# A minibinder against the active-site face of thioredoxin

The surface around thioredoxin's redox-active cysteines poses a mixed chemical problem. A tryptophan and nearby prolines offer nonpolar surface, while charged side chains and loop backbone need water or polar partners. A binder has to accommodate both kinds of chemistry within a small area.

Target sequence: MAGYIELTEQNFEETIKSGVVMVDFWAPWCGPCRMIAPVIDKLAEDYAGKAKICKVNTDEQQDLASKFGIRSIPTIYFYKNGEKVDEMIGAANEQAFKEKIDGLL

Starting binder, a helical design of 85 residues: DDDDDRRRIRRFRRSRRRIRRYIDDNNRDDEEIIDMIDDVIDLLEREPDEELFELFDLLLKSFDRNPRMFFAHMRQFYAWVVALQ

Predicted starting complex, target first:
Amino acid sequence: MAGYIELTEQNFEETIKSGVVMVDFWAPWCGPCRMIAPVIDKLAEDYAGKAKICKVNTDEQQDLASKFGIRSIPTIYFYKNGEKVDEMIGAANEQAFKEKIDGLL
Amino acid sequence: DDDDDRRRIRRFRRSRRRIRRYIDDNNRDDEEIIDMIDDVIDLLEREPDEELFELFDLLLKSFDRNPRMFFAHMRQFYAWVVALQ
Repeated sequence: MAGYIELTEQNFEETIKSGVVMVDFWAPWCGPCRMIAPVIDKLAEDYAGKAKICKVNTDEQQDLASKFGIRSIPTIYFYKNGEKVDEMIGAANEQAFKEKIDGLL
Repeated sequence: DDDDDRRRIRRFRRSRRRIRRYIDDNNRDDEEIIDMIDDVIDLLEREPDEELFELFDLLLKSFDRNPRMFFAHMRQFYAWVVALQ
């Protein structure tokens, strides 16, 4: 089913503090989020051991969404060793995500 | 099928009434949210779409868990619906 890491307020900081981390902020009601979900699943498989592919359900993790000022979804954050280094807002194709991740590896 | 659509529309209208009451009870400046809900309901009545039914149902149900976040979510959802037109 899912190779991605589900992030909550409890494990967010520990997860992002090392390596290359991609975080998909999404919600169940979000049409564009549904469109990229299969891409996120594939990335989790393809980048296993290379980068952490993560998701935050903003309906369940309201404090996290508020903390980062998430105003539109999907929003994708990229971290390298604990530092936010890039972001994407809105749906994108698989290649766009891969280019971001590969550039940080 | 038509019966399911009408049942869901009735449920959406019930949610609209709860949301309206919440806006009134909390003196919120969110009157346009009611207009957006009405627009989506009207669209679904004219052009039924199963995915839009499902997503809107999920959004309206989220109000009970997260009334505060619902208003931002409804605005984003509506912008997306409009973009599809």

All structures and binding changes here came from computation, and none were measured at the bench. A script chose the mutations, and each step was built on and compared with the best design so far, called the current lead.

## Helix 1 and the binder's contact face

Step 1, I9L, was predicted to keep about the affinity of the starting design. Neither isoleucine nor leucine at this helix 1 position made steady contact with the target. Binder Gln76 stopped packing against target Ile73, at no evident cost, and the starting design remained the current lead.

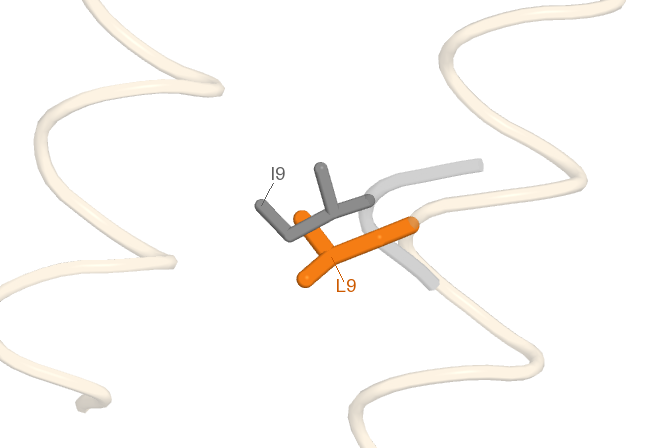
I9L, with the old side chain gray and the new one orange; target residues, blue in these close-ups, are too distant to appear here. Only one of the repeated predictions is pictured each time, with dashes for its possible hydrogen bonds; the text counts only contacts that most of the models share.

In step 2, what L58Y did to predicted binding was weaken it. Tyrosine lay against target Pro28 and Trp29 from helix 3, just as leucine had, and binder Gln76 gained contact with Trp29. These contacts did not explain the loss, and Leu58 stayed.

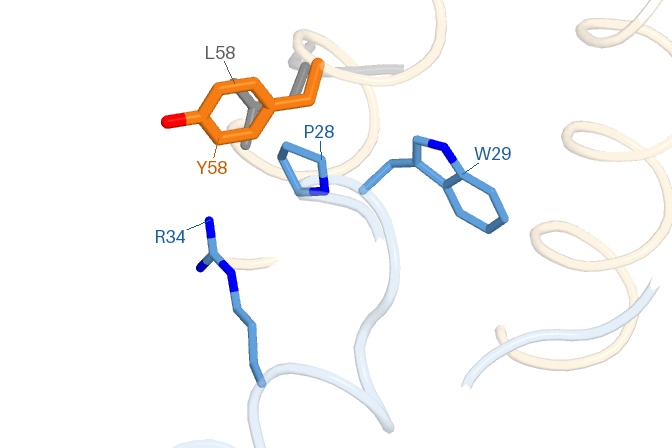
L58Y beside target Pro28, Trp29 and Arg34.

Step 3, M69F, counted as a heavy loser for modelled binding. The helix 4 methionine had only grazed target Gln62, yet with phenylalanine the model found no reliable placement for the binder. A rigid ring may have fitted poorly where a flexible chain could adapt.

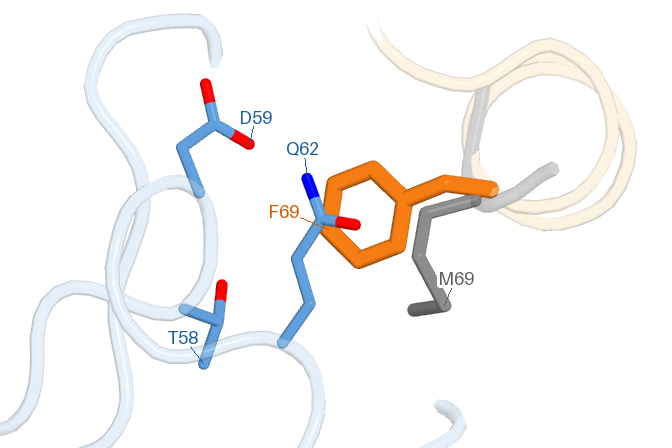
M69F near target Thr58, Asp59 and Gln62.

Per the model, binding moved upward in step 4 with H73G. Histidine in helix 4 had rested against target Trp29, whereas glycine hardly reached it. Although glycine usually destabilizes helices, removing the ring may have let this one settle more comfortably against the tryptophan. This variant became the current lead.

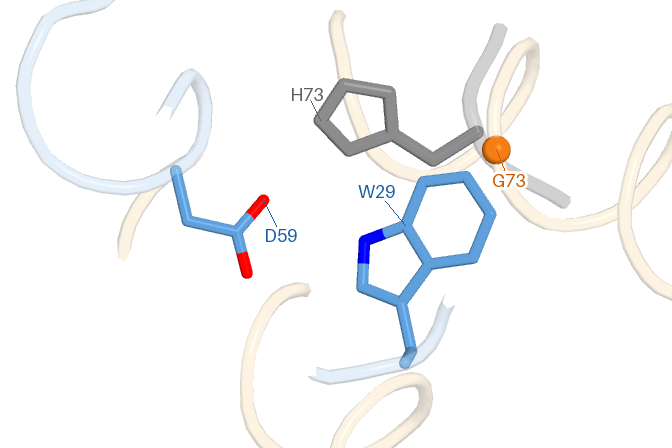
H73G with target Trp29 and Asp59.

For step 5, the model suggested that W80G severely hindered recognition of the target. The binder's helix 4 tryptophan had covered target Gly31 and Pro32, whose exposed surface suits a broad, flat ring. Glycine made no lasting contact, and binder Phe77 also lost its packing on target Trp29. Trp80 was retained.

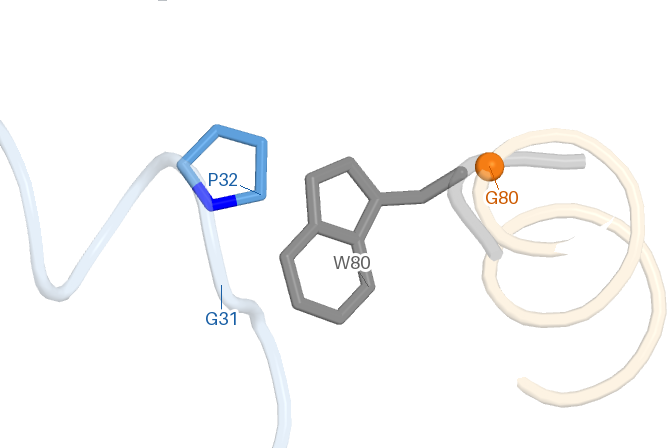
W80G opposite target Gly31 and Pro32.

## Helices 3 and 4 along the target's loops

The L52I/M69R variant of step 6 was predicted to gain affinity. Position 52 in helix 3 had no steady target contact before or after. In the current lead, Met69 had brushed target Thr58 and Ala65; arginine instead packed against Gln62, while binder Phe77 lost contact with Trp29. A long, polar-tipped chain plausibly suited this polar edge, but neither mutation was tested alone. Both were carried into the new current lead.

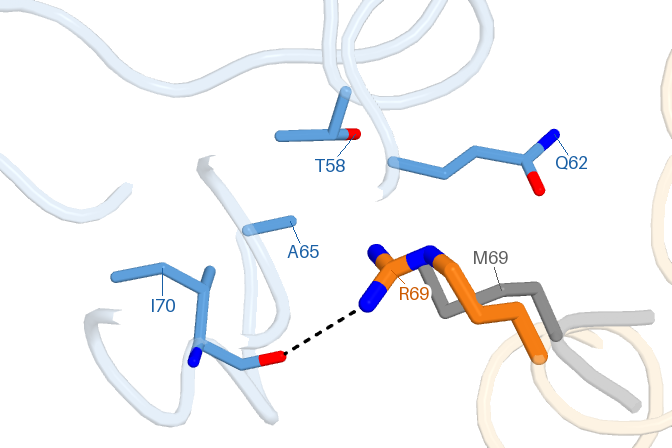
M69R among target Thr58, Gln62, Ala65 and Ile70.

Q76S, in step 7, greatly weakened predicted binding. From helix 4, glutamine had packed against target Trp29, Ser72 and Ile73 and formed a hydrogen bond to the Ile73 backbone. Serine kept only the Trp29 contact. Its hydroxyl can form hydrogen bonds too, but was probably too close to the helix to reach the loop.

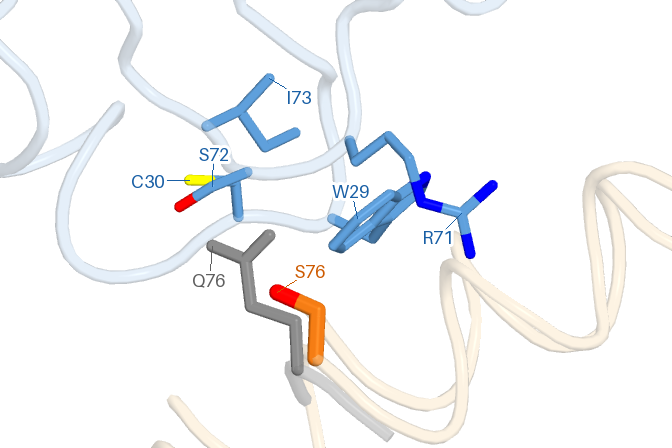
Q76S with target Trp29, Ser72 and Ile73.

Step 8, G73T, rated as a major loser for computed binding. Where glycine had just skimmed target Trp29, threonine left the complex without a credible arrangement. Together with the earlier histidine result, this suggested limited room, especially for a side chain that branches right next to the backbone.

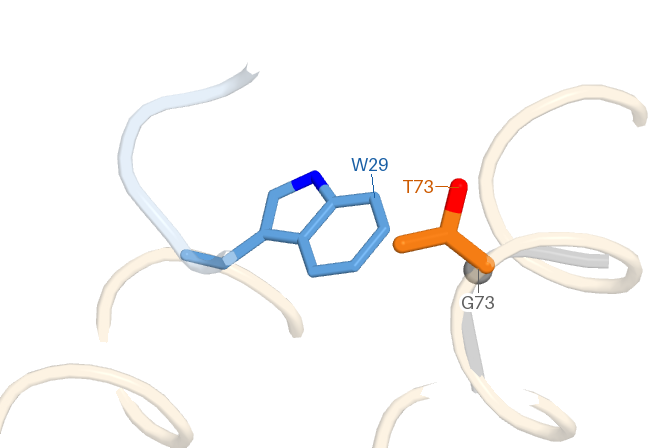
G73T, overlaid on the earlier design's pose, beside target Trp29.

With Q76M in step 9, modelled binding moved downward. Methionine preserved the packing on target Trp29, Ser72 and Ile73 and added Arg71, but the backbone hydrogen bond disappeared. It fared better than serine, which suggested that reach was useful but could not fully replace glutamine's amide. Gln76 stayed.

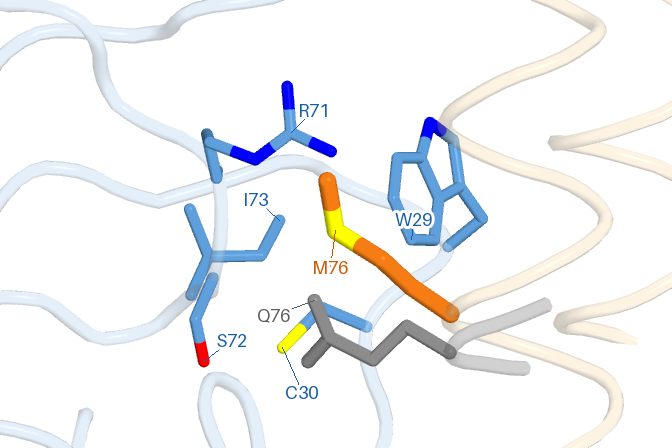
Q76M with target Trp29, Arg71, Ser72 and Ile73.

In step 10, the model indicated that R65Y hindered recognition. The helix 3 arginine had formed a salt bridge with target Asp59, whereas tyrosine only brushed Asp59 and Gln62. Losing the charge pair was the likely cost, and the mutation was dropped.

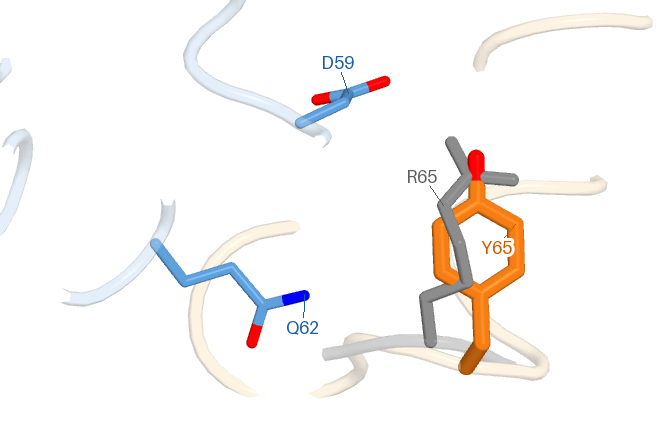
R65Y near target Asp59 and Gln62.

## Around the target's Trp29 and its charged neighbors

The L59F/G73A variant of step 11 was expected to lose affinity. Phenylalanine packed on target Trp29 from helix 3, as leucine had, and alanine touched that ring more fully than glycine. Elsewhere, binder Arg69 gained packing and a hydrogen bond with target Thr58, and binder Trp80 traded Gly31 for Trp29. Binder Gln76 lost both its Trp29 contact and its hydrogen bond to Ile73. Added bulk may have shifted helix 4, though this step could not show which mutation was responsible. Neither was kept.

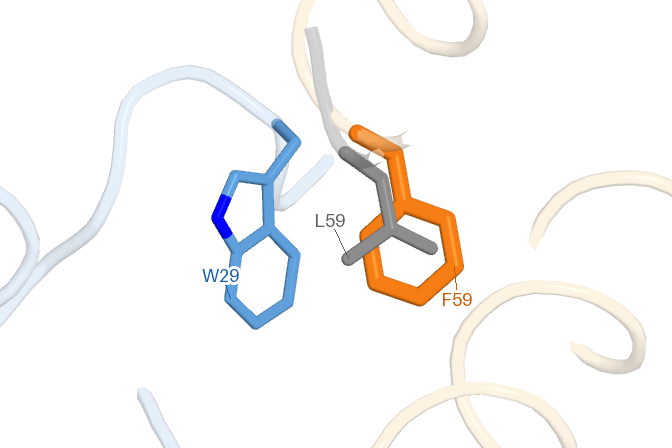
L59F against target Trp29.

The predicted effect of E54L/L59R in step 12 was to weaken binding sharply. In helix 3, Glu54 had formed a salt bridge with target Arg34, and Leu59 had rested on Trp29. The variant had no dependable binding pose. Removing an acid and adding a positive charge near an arginine-bearing surface could each have hurt, and their effects were not separated.

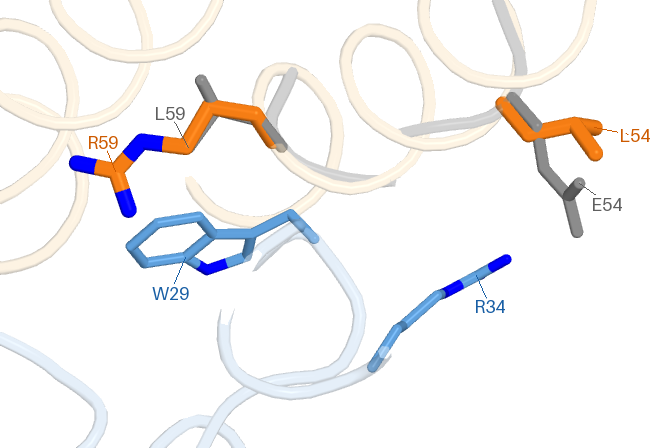
E54L/L59R, overlaid on the earlier design's pose, with target Trp29 and Arg34.

Step 13, S62K, came out as a loser for modelled binding. The helix 3 serine had lightly touched target Trp29 and Asp59. Lysine packed against Asp59 and formed a salt bridge with it, but binder Arg65 lost its own bridge to that residue. The new charge apparently displaced an existing partner, so Ser62 stayed.

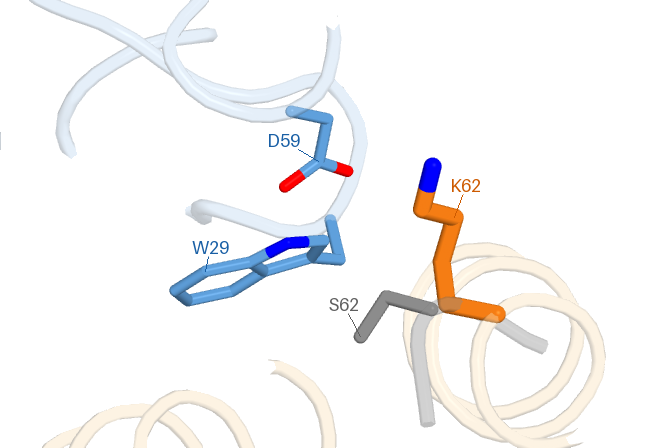
S62K beside target Trp29 and Asp59.

According to the model, binding fell steeply with Q76K in step 14. In place of glutamine's packing and its hydrogen bond to target Ile73, there was no trustworthy pose. Lysine had the length, but it cannot accept a hydrogen bond, and its charge may have been costly to bury against the loop.

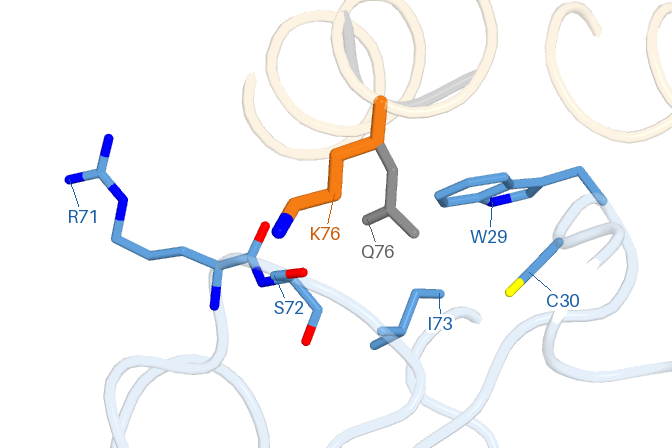
Q76K, overlaid on the earlier design's pose, with target Trp29, Arg71, Ser72 and Ile73.

For step 15, the model suggested that L58K/N66L badly impaired recognition. Binder Leu58 had covered target Pro28 and Trp29, while Asn66, in the loop after helix 3, had packed and hydrogen bonded with target Gln62. No convincing complex emerged. The pair put a charge on a nonpolar patch and a hydrocarbon at a polar contact, and either could have caused the loss.

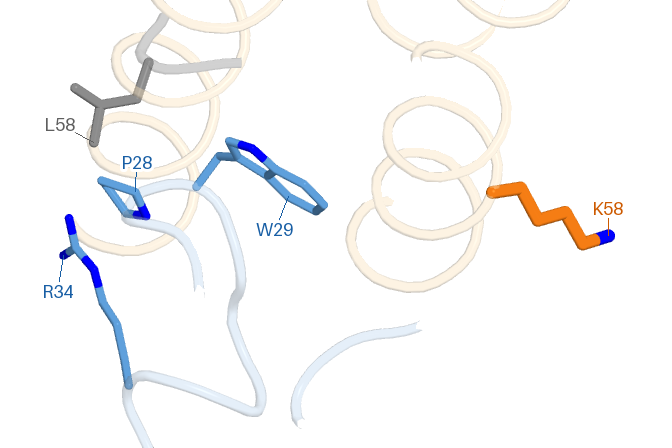
L58K, overlaid on the earlier design's pose, near target Pro28, Trp29 and Arg34.

## The binder's outer positions and the active-site loop

The D25E/G73A variant of step 16 was predicted to hold roughly the current lead's affinity. Position 25 in helix 1 made no steady target contact with either acid, while alanine again packed on target Trp29. A methyl group thus seemed tolerable at binder position 73, which pointed to L59F, alone or combined with alanine, as the problem in step 11. The current lead was unchanged.

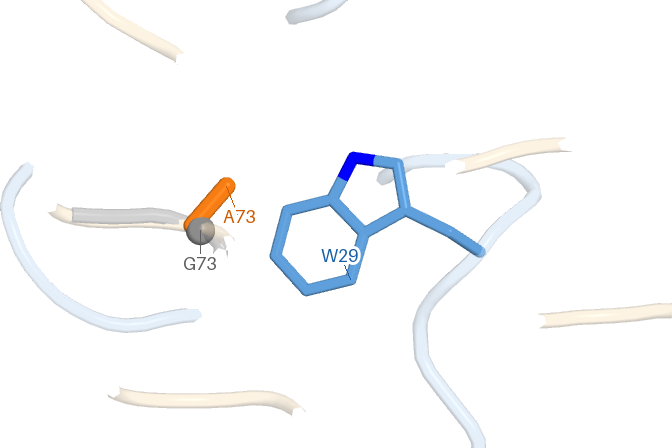
G73A next to target Trp29.

In step 17, R11Q/A72D left computed binding essentially as it was. Neither position 11 in helix 1 nor position 72 in helix 4 engaged the target steadily, before or after. That probably explained why the change in charge mattered so little. The pair was not carried forward.

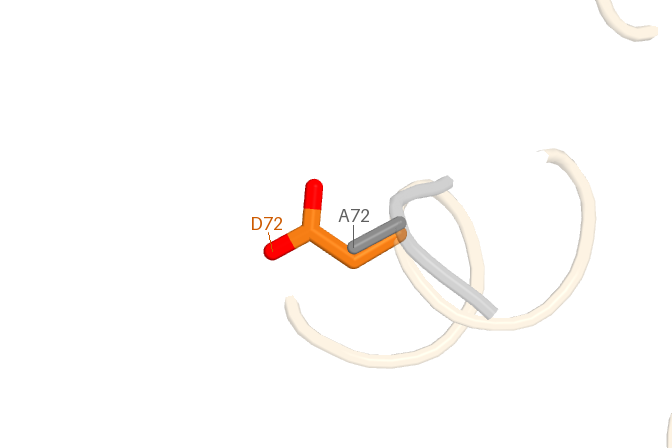
A72D, with no target residue near enough to be drawn.

Step 18, L55Y/W80F, ranked as a heavy loser for predicted binding. Binder Leu55 in helix 3 had packed against target Trp29 and Arg34, and binder Trp80 against Gly31 and Pro32. The model could not place the variant with confidence. Tyrosine may have crowded its site, or phenylalanine may have covered too little surface, and the paired mutations left this unresolved.

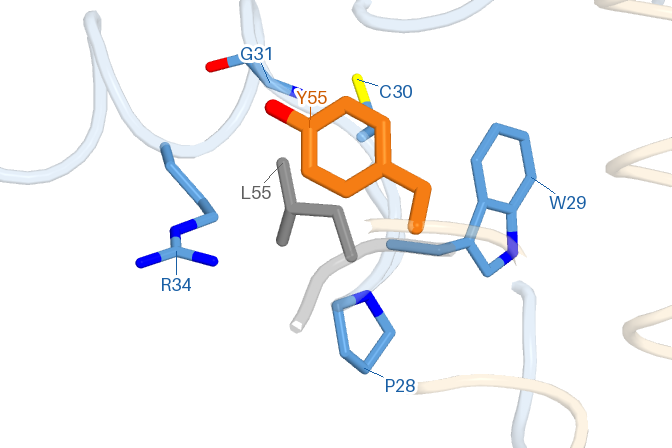
L55Y, overlaid on the earlier design's pose, with target Pro28, Trp29 and Arg34.

## The interface as a whole

The best design was the one from step 6, carrying L52I/M69R/H73G. It was predicted to bind far better than the starting design, with a confidently modelled interface.

Final sequence: DDDDDRRRIRRFRRSRRRIRRYIDDNNRDDEEIIDMIDDVIDLLEREPDEEIFELFDLLLKSFDRNPRRFFAGMRQFYAWVVALQ

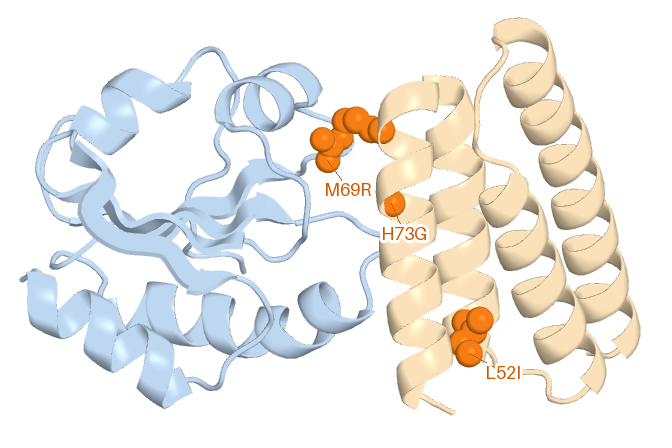
The final complex, with the target pale blue, the binder pale orange and side chains that differ from the start as orange spheres.

The predictions favored a close nonpolar fit around target Trp29, supplied by binder Leu55, Leu58 and Leu59, with binder Trp80 covering target Gly31 and Pro32. Every variant that put an aromatic or charged residue in place of those leucines scored worse, although most carried a second mutation. Binder position 73 was best kept very small, with glycine preferred to histidine or threonine and alanine apparently tolerated.

Among the polar contacts, the model favored glutamine at binder position 76, long enough to reach the backbone of target Ile73 and able to hydrogen bond without a charge. It preferred Arg65 as the partner of target Asp59, with no competing lysine at binder position 62. Binder Glu54 paired with target Arg34, and binder Asn66 and Arg69 met target Gln62, though their individual contributions were not isolated. Position 69 appeared to suit a flexible chain better than a ring. Overall, the predictions favored preserving these partners and avoiding extra bulk near Trp29, while the variants changed only away from the interface made little difference.